Antibody Fv, starting design (VH as HC, VL as LC): VH: EVQLQQSGAELVRPGALVKLSCKASGFTYDSNIMHWVKQRPEQGLELIGWIEPDMGLTIYDPKFQDKASITADTSSNTAYLQLSSLTSEDTAVYYCARNYDKIIGYWGQGTTLTVSS VL: DIKMTQSPSSMSASLGESVTITCKASRDVGDRLSWYQQKPWKSPKTLIYYASNLFDGVPSRFSGSGSGQDYSLTISSLESDDTATYYCLQDLQFPYTFGSGTKLELK
Target, a PqqD-family chaperone of lasso peptide biosynthesis from Paenibacillus: MIAALTLDSCVRQGEEHLASDIEGEKVLLHTGTYAYYNLGDIGGDIWSRLEGAATVRQVVDALMIDYAVERPECERRVLDFLEQLREQGLIRVEA

Co-folded model of the target and the binder:
Amino acid sequence: MIAALTLDSCVRQGEEHLASDIEGEKVLLHTGTYAYYNLGDIGGDIWSRLEGAATVRQVVDALMIDYAVERPECERRVLDFLEQLREQGLIRVEA
Amino acid sequence: EVQLQQSGAELVRPGALVKLSCKASGFTYDSNIMHWVKQRPEQGLELIGWIEPDMGLTIYDPKFQDKASITADTSSNTAYLQLSSLTSEDTAVYYCARNYDKIIGYWGQGTTLTVSS
Amino acid sequence: DIKMTQSPSSMSASLGESVTITCKASRDVGDRLSWYQQKPWKSPKTLIYYASNLFDGVPSRFSGSGSGQDYSLTISSLESDDTATYYCLQDLQFPYTFGSGTKLELK
């Protein structure tokens, strides 16, 4: 059973990907499943911040500086996005 | 009273491009991931990919990576499936399908695409 | 890709009978399995999710069971309205994959 991510969860990019920037958007290939992902503008920004480990809270804090969004909404969107990346095997949770 | 309303049937020539739409209404608190599914009688149901429209995350089955482009307009609650370089293999019914919780729970009525030489 | 092997491919049954349709995954899908009903010329309708949970509005004569790689849909007390094709779907690992379908006809 895998616990849901929280703001205190620490995450980072997994190793099973190839990344490229195409016209300013981050595109990923999962090397194990061969699925193709376009992360979108904000998703690409989040992804880049996970080259090193970061807590979800740290990611939210950083996005609040750059984007005009209410904090509860930002938290929801970041958590949902990171849950999807975890389900796809693109990020991992650190202890 | 949740509804997914898809655009009307299309008859197109090989090599053309088509953009299908799926408008969602009546959703309040569920996941907003929208899937696109292709159905041909002999090939069954195949997932093309999905989009999470708030962040713009899209995922494609490799078989459709060069064929399909999935987009969304959050202001109109509409998702789109664009299919390019059409061939007879693209003749099918296309469904949009939206999550309930974390599973595919709701389906549109389908759009029939016919690619005729 | 996770292969979903559905059986039987078709069947006939009488009103009031009970039938069971099976779905075998090529690997453990951890109860990430759903069942759909598709009547002729209609879109699919969700019946069961997470292997055994009944979707809202679905009659209780539909039930799902199984775990790991082996799952079943049981329809008790068949009604004429149950004539349809039934599909399983795994959504554990992308690409999500459907079974090939079971066509049920009532006599």

Residues are numbered sequentially along each chain. The structures and the binding outcomes described here were all computed by a model, not measured, and whether any of these designs truly binds is unknown.

The site on the target combined a strand with helical surface. The strand, from Y34 to N38, offered backbone groups for pairing and the side chains of A35 and Y37. Beside it lay a greasy patch of I42, L39 and F81, bordered by the polar Q84 and Q88 and by charged residues, among them R77 and E87.

The starting antibody met this surface mainly through the second heavy-chain loop, HC CDR-H2. HC T58 and HC Y60 paired backbone to backbone with target N38 and Y36. HC M55 and HC L57 covered the greasy patch, HC W50 lay against Q84, and HC D54 rested on R77. Further out, HC K102 formed a salt bridge with E87, and LC F94 sat against A35.

### HC I33Y with LC Y96F

The first variant made two changes to the starting design. HC I33, in CDR-H1, made only slight contact with target Q84, and LC Y96, in CDR-L3, grazed Q88. One change added an aromatic ring with a hydroxyl; the other removed a hydroxyl.

Following HC I33Y and LC Y96F, the complex with the target was predicted to be less stable, and the starting design remained the best so far. Neither new residue was placed with confidence. The bulkier tyrosine may have fitted poorly, but the pair cannot be separated.

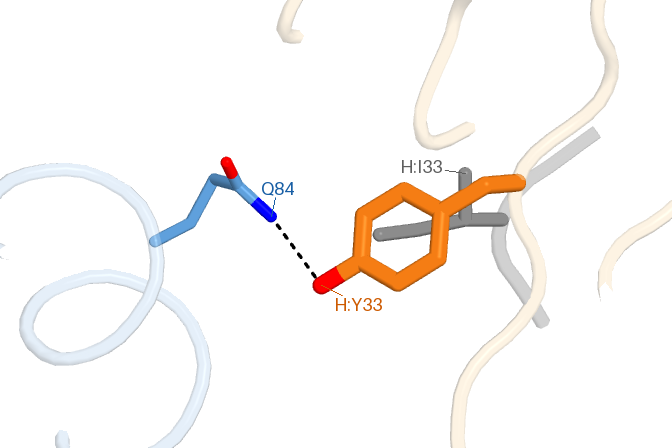
Close-up of HC I33Y near target Q84, with the old side chain in gray, the new one in orange and the target in blue. Only one of the repeated predictions is pictured each time, with dashes for its possible hydrogen bonds; only those that persist from model to model count as bonds in the text.

### HC L57F

HC L57, in CDR-H2, lay against target Y37, L39 and F81. The variant replaced this leucine with phenylalanine, a larger and aromatic side chain.

Binding to the target under HC L57F was predicted to be preserved, so the starting design was kept. The ring held all three contacts and reached Q84 and L85 as well. That wider reach brought no computed gain in this setting, and the contacts do not show why.

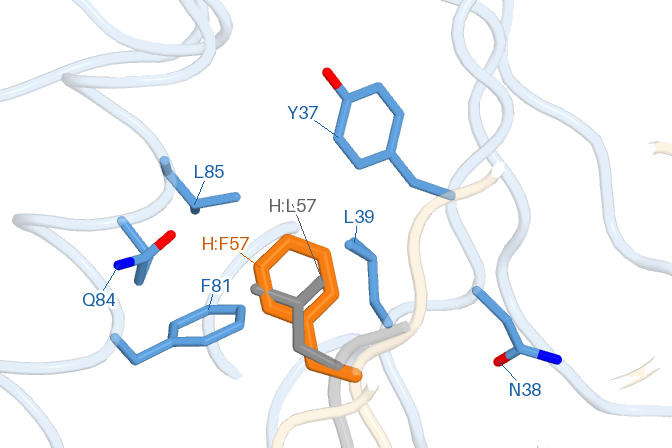
Close-up of HC L57F among target Y37, N38, L39, F81, Q84 and L85.

### HC G56D

HC G56, at the tip of CDR-H2, had only marginal contact with target N38, L39 and G40. The variant put an aspartate there, adding a side chain and a negative charge.

In the HC G56D variant, the binder's hold on the target was predicted to be weaker, and the starting design stayed the best so far. The position of D56 was uncertain. One possible reason is a crowding of negative charge, since the same loop already carried E52 and D54.

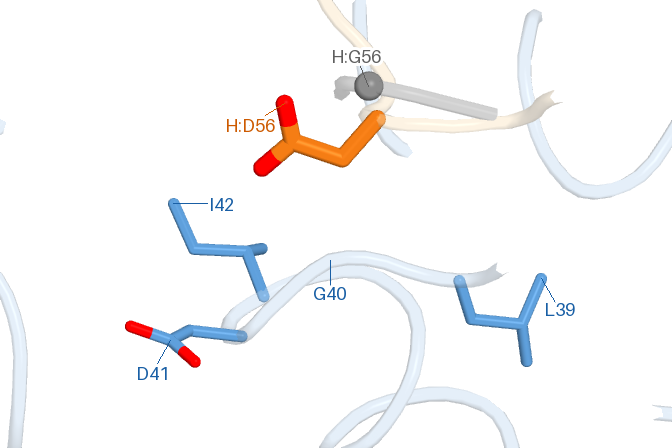
Close-up of HC G56D beside target L39, G40, D41 and I42.

### HC I104V

HC I104, in CDR-H3, had no lasting contact with the target. The change to valine shortened a greasy side chain slightly and kept its character.

The variant was predicted to bind about as strongly as the best design so far, which was left unchanged. V104 made no lasting contact either, which fits so mild a change away from the interface.

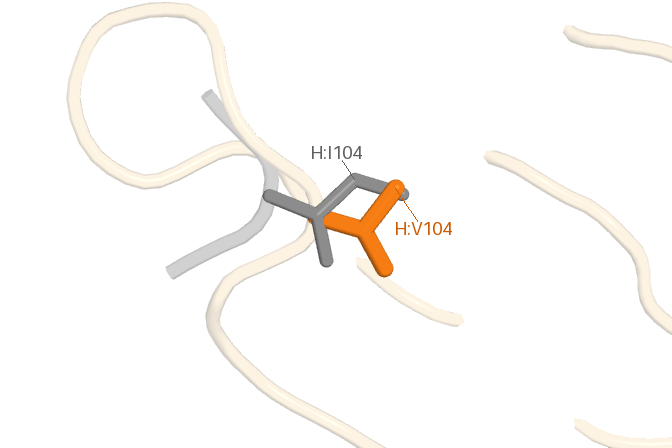
Close-up of HC I104V, with no target residue near enough to be drawn.

### HC E52N

HC E52, in CDR-H2, had no lasting contact with the target, though target D80 and Q84 were nearby. The variant exchanged this acid for asparagine, which is polar but uncharged.

Predicted affinity for the target after HC E52N: improved. This variant became the best design so far. N52 formed hydrogen bonds with D80 and Q84, and the backbone of HC D54 gained one to R77. Against this, HC L57 lost its contact with Y37, and D54 came close to the like-charged D80. A neutral amide probably suits a place beside an acid and a glutamine better than a second acid does.

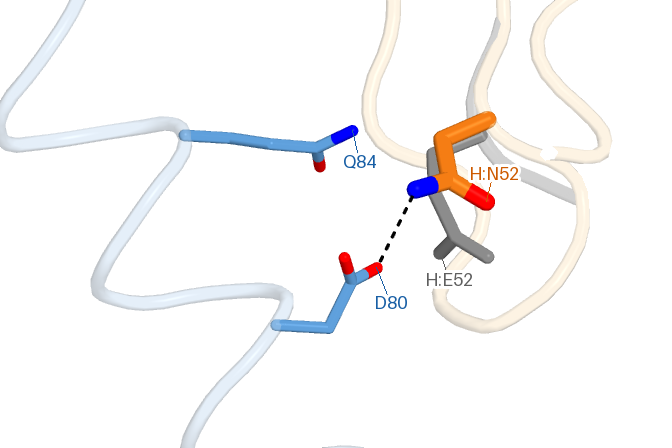
Close-up of HC E52N with target D80 and Q84.

### HC L57F, with N52 in place

The leucine-to-phenylalanine change was tried again, now on the design carrying HC N52. Here HC L57 touched target L39, F81, Q84 and L85.

Following HC L57F, the complex with the target was predicted to be more stable, and the variant was carried forward. F57 kept those contacts and restored the one to Y37, while HC I33 came to rest on Q84. N52 lost its hydrogen bond to D80, and D54 lost its backbone bond to R77 but lay against that residue instead. The larger aromatic surface probably helped, though its value evidently depended on the rest of the loop.

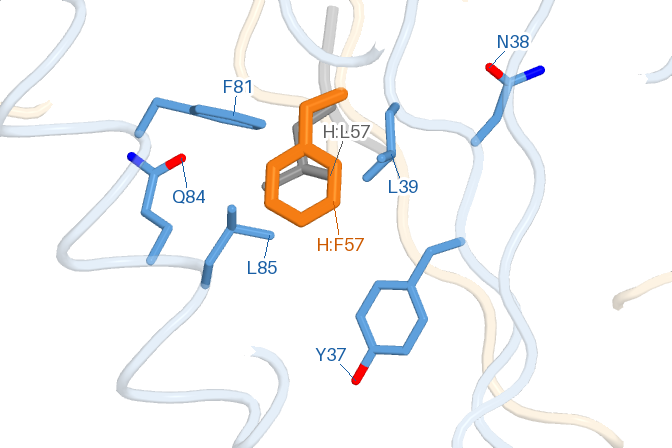
Close-up of HC L57F, in the design carrying N52, among target Y37, N38, L39, F81, Q84 and L85.

### HC F57I

HC F57 now covered target Y37, L39, F81, Q84 and L85. The variant replaced it with isoleucine, still greasy but smaller, branched and without a ring.

Binding to the target under HC F57I was predicted to be severely impaired, and F57 was retained. I57 could not be placed reliably. The loss of the ring is a likely cause, but leucine had served here earlier, so the branched shape may also have mattered.

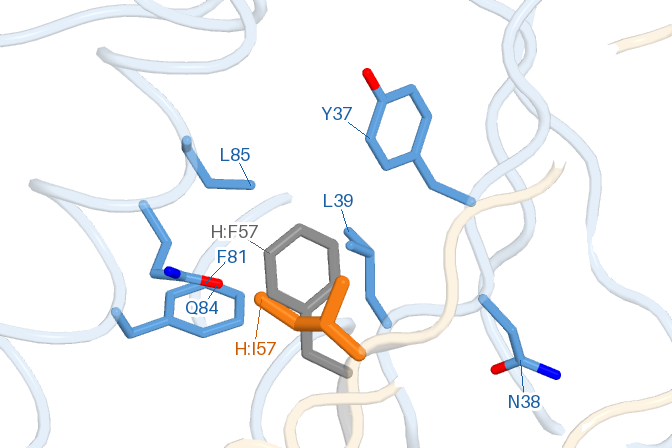
Close-up of HC F57I among target Y37, N38, L39, F81, Q84 and L85.

### HC G56D, with N52 and F57 in place

The glycine-to-aspartate change at the loop tip was repeated on the design carrying N52 and F57. HC G56 still only brushed target N38, L39 and G40.

In this HC G56D variant, the binder's hold on the target was predicted to be stronger, and it became the best design so far. D56 brushed the same three residues, while HC M55 lost contacts with I46 and R77. The contacts therefore do not explain the gain. One possibility is that the acid was easier to accommodate once E52 had gone.

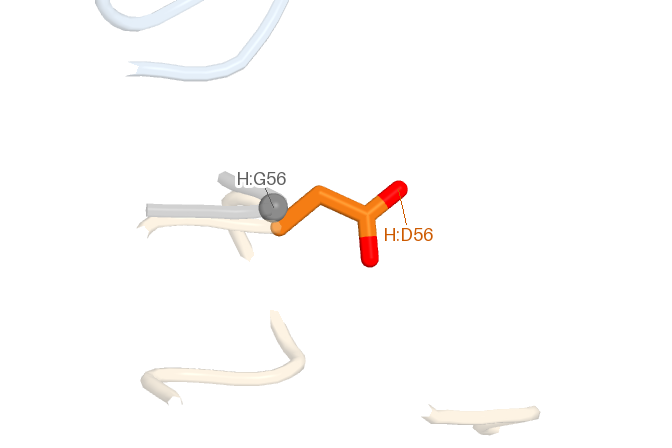
Close-up of HC G56D in the design carrying N52 and F57, with no target residue near enough to be drawn.

### HC D54S

HC D54, in CDR-H2, formed a salt bridge with target R76, lay against R77 and bonded to it through its backbone. It also sat near the like-charged E73. The variant replaced it with serine, which is small, polar and neutral.

The variant was predicted to bind less strongly than the best design so far, and D54 was kept. S54 still touched R77, but the salt bridge and the backbone bond were gone. HC W50 moved from Q84 to Q88, and LC Y96 gained a hydrogen bond to Q88. Losing a negative charge beside two arginines is the likeliest reason.

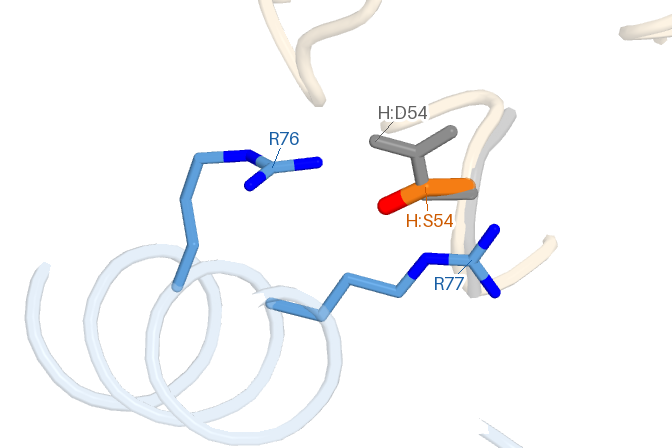
Close-up of HC D54S with target R76 and R77.

### HC T58Q with HC I59V

This variant changed two neighbours at the end of CDR-H2. HC T58 paired backbone to backbone with target N38, and HC I59 touched A35, Y37 and Q88. Glutamine lengthened the first side chain, and valine trimmed the second.

Predicted affinity for the target after HC T58Q and HC I59V: improved. The variant was carried forward. Q58 kept the backbone pairing and also lay against N38, while V59 touched only Y37. HC W50 gained contact with Q88, and M55 with R77. The longer polar side chain may have helped beside N38, but the gain belongs to the pair.

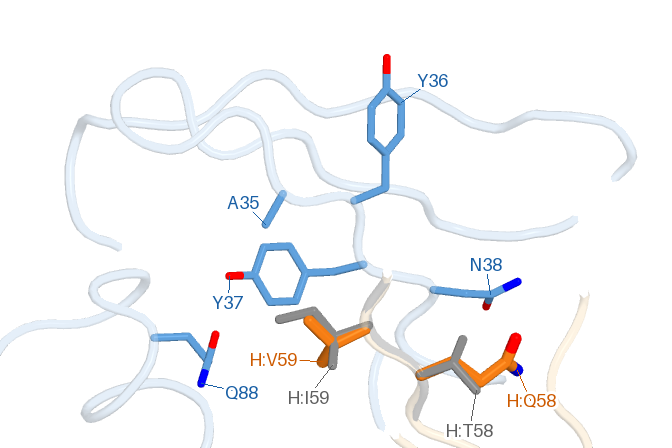
Close-up of HC T58Q and HC I59V with target A35, Y36, Y37, N38 and Q88.

### HC Q58L

HC Q58 paired with target N38 through its backbone and covered it with its side chain. The variant substituted leucine, similar in size but greasy.

Following HC Q58L, the complex with the target was predicted to be less stable, and Q58 stayed. L58 kept both contacts with N38. Elsewhere HC K102 gained a salt bridge with E83, while W50 lost Q84 and M55 lost R77. A greasy side chain is probably a poorer partner than an amide for the polar N38.

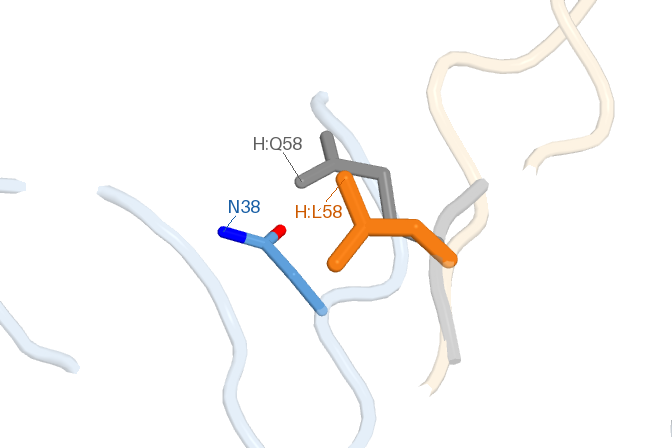
Close-up of HC Q58L with target N38.

### HC M55E

HC M55, near the tip of CDR-H2, lay against target I42, R77 and F81. The variant replaced this long, greasy side chain with a negatively charged glutamate.

Binding to the target under HC M55E was predicted to be severely impaired, and M55 was kept. The model gave no reliable placement for E55. A charge set against I42 and F81 is probably costly, even with R77 close by.

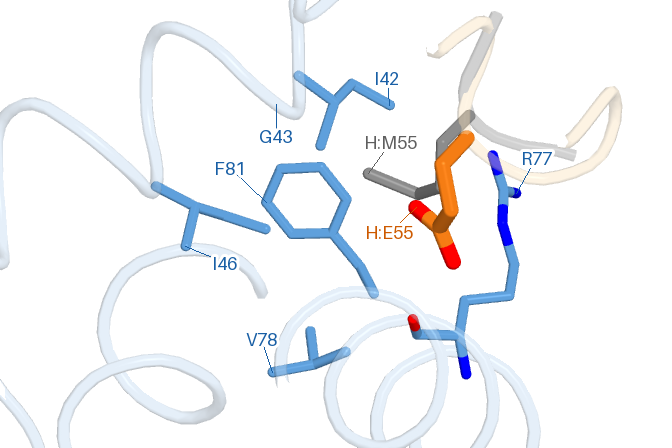
HC M55E laid onto the earlier design's pose, with target I42, G43, I46, R77, V78 and F81.

### HC F57E

HC F57 covered target Y37, L39, F81 and L85. The variant put glutamate in its place, trading an aromatic ring for a charged chain.

In the HC F57E variant, the binder's hold on the target was predicted to be far weaker, and F57 remained. E57 had no dependable position. A charged group probably cannot replace a ring on so greasy a surface.

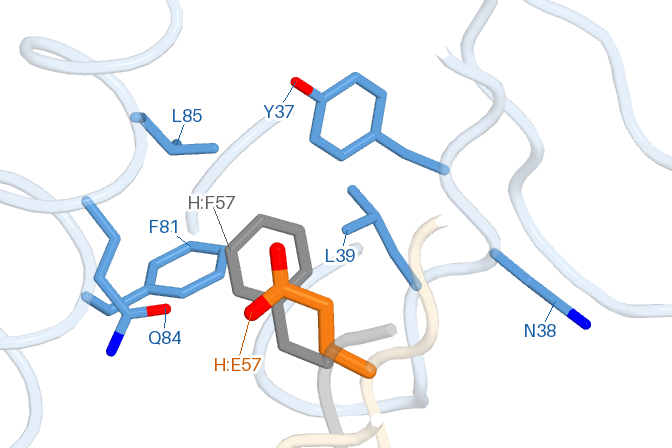
Close-up of HC F57E among target Y37, N38, L39, F81, Q84 and L85.

### HC I33Q with HC N52K

Two changes were made together near target Q84. HC I33 lay against Q84, and HC N52 both touched it and formed a hydrogen bond with it. Glutamine made the first position polar, and lysine gave the second a positive charge.

The variant was predicted to bind far less strongly than the best design so far, which was retained. Yet Q33 formed a hydrogen bond with Q84, K52 a salt bridge with D80, and LC R32 one with E87. D54 lost its contact with R77. The contacts do not account for so large a loss, and the two changes cannot be told apart.

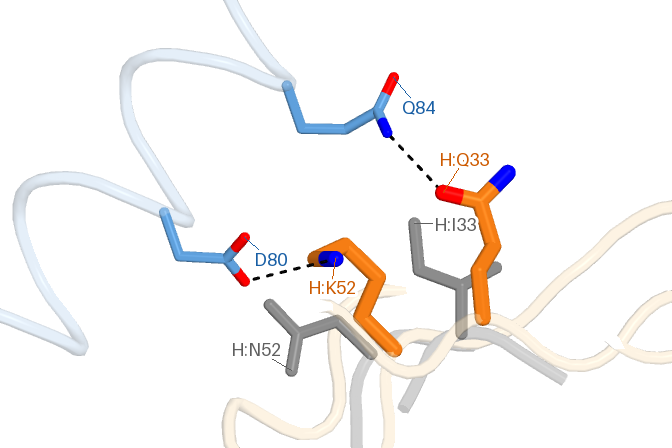
Close-up of HC I33Q and HC N52K with target D80 and Q84.

### HC F57Y with HC V59I

HC F57 covered target Y37, L39, F81 and L85, and HC V59 touched Y37. Tyrosine kept the ring but added a hydroxyl, while isoleucine restored the larger side chain once present at 59.

Predicted affinity for the target after HC F57Y and HC V59I: sharply reduced. The best design so far stood. Neither residue was placed with confidence. The added hydroxyl may have been unwelcome on a greasy surface, but the loss cannot be assigned to either change.

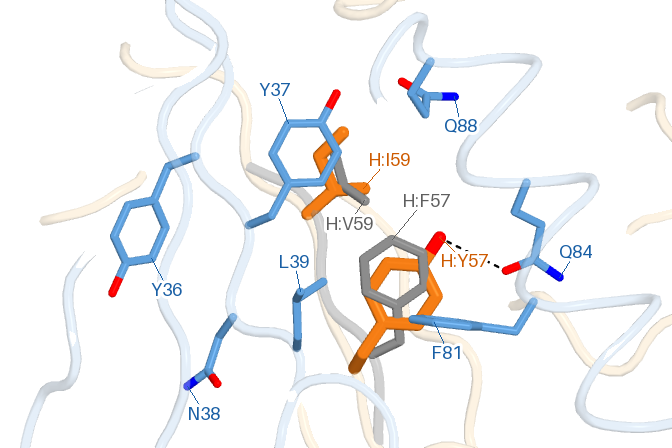
Close-up of HC F57Y and HC V59I with target Y36, Y37, N38, L39, F81, Q84 and Q88.

### HC M55Q

HC M55 lay against target I42, R77 and F81, as before. The variant used glutamine, close to methionine in length but polar and uncharged.

Following HC M55Q, the complex with the target was predicted to be far less stable, and M55 was kept. Q55 had no trustworthy position. Since glutamine carries no charge, polarity alone was probably enough to spoil this contact.

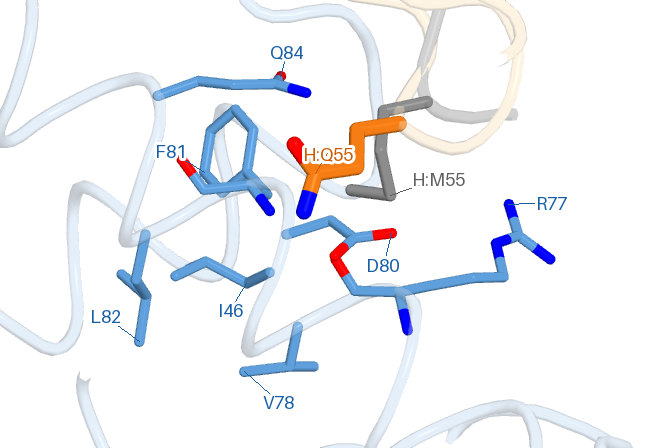
HC M55Q laid onto the earlier design's pose, with target I46, R77, V78, D80, F81, L82 and Q84.

### HC F57G

HC F57 still covered target Y37, L39, F81 and L85. The variant used glycine, which removed the side chain altogether.

Binding to the target under HC F57G was predicted to be severely impaired, and F57 stayed. G57 was not placed reliably. With no side chain to cover the greasy surface, a large loss is unsurprising.

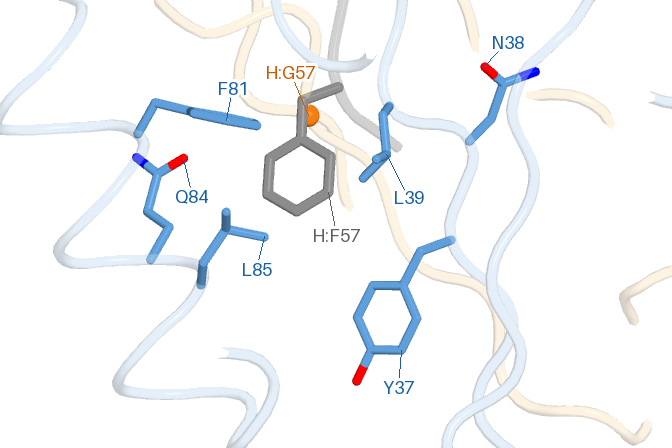
HC F57G laid onto the earlier design's pose, with target Y37, N38, L39, F81, Q84 and L85.

### The best design overall

The best design overall was the one that gained HC T58Q and HC I59V, on top of E52N, L57F and G56D. It was predicted to bind far better than the starting antibody.

Final design: VH: EVQLQQSGAELVRPGALVKLSCKASGFTYDSNIMHWVKQRPEQGLELIGWINPDMDFQVYDPKFQDKASITADTSSNTAYLQLSSLTSEDTAVYYCARNYDKIIGYWGQGTTLTVSS VL: DIKMTQSPSSMSASLGESVTITCKASRDVGDRLSWYQQKPWKSPKTLIYYASNLFDGVPSRFSGSGSGQDYSLTISSLESDDTATYYCLQDLQFPYTFGSGTKLELK

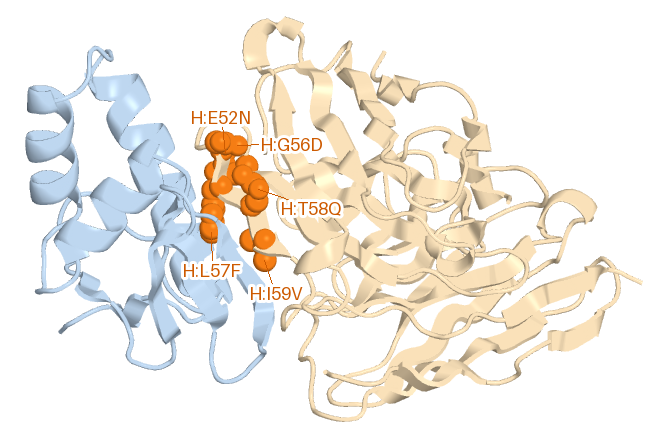
The whole final complex, with the target in pale blue, the binder in pale orange and the side chains that differ from the start as orange spheres.

### What this target wants from a binder

The predictions favored a CDR-H2 that pairs with the target's strand and presses greasy side chains onto the patch beside it. HC 57 called for a large aromatic. Phenylalanine served best, leucine was tolerated in the starting design, and isoleucine, glutamate and glycine each cost a great deal. Tyrosine failed only in company with V59I, so it remains unjudged. HC 55 called for methionine, since both glutamate and glutamine were heavily penalized.

Around that core, polarity and charge mattered. HC 54 favored aspartate, facing R76 and R77. HC 52 favored asparagine over glutamate near D80 and Q84; lysine was tried only alongside I33Q. At HC 58, glutamine was preferred to leucine beside N38, but its advantage over threonine was never separated from I59V. Aspartate at HC 56 depended on its surroundings, being unfavorable at first and favorable later.

What to avoid, on these predictions, is polar or charged chemistry at HC 55, loss of the ring at HC 57 once it is in place, and loss of the acid at HC 54. Changes at HC 33 were tested only in pairs, so they support no firm rule.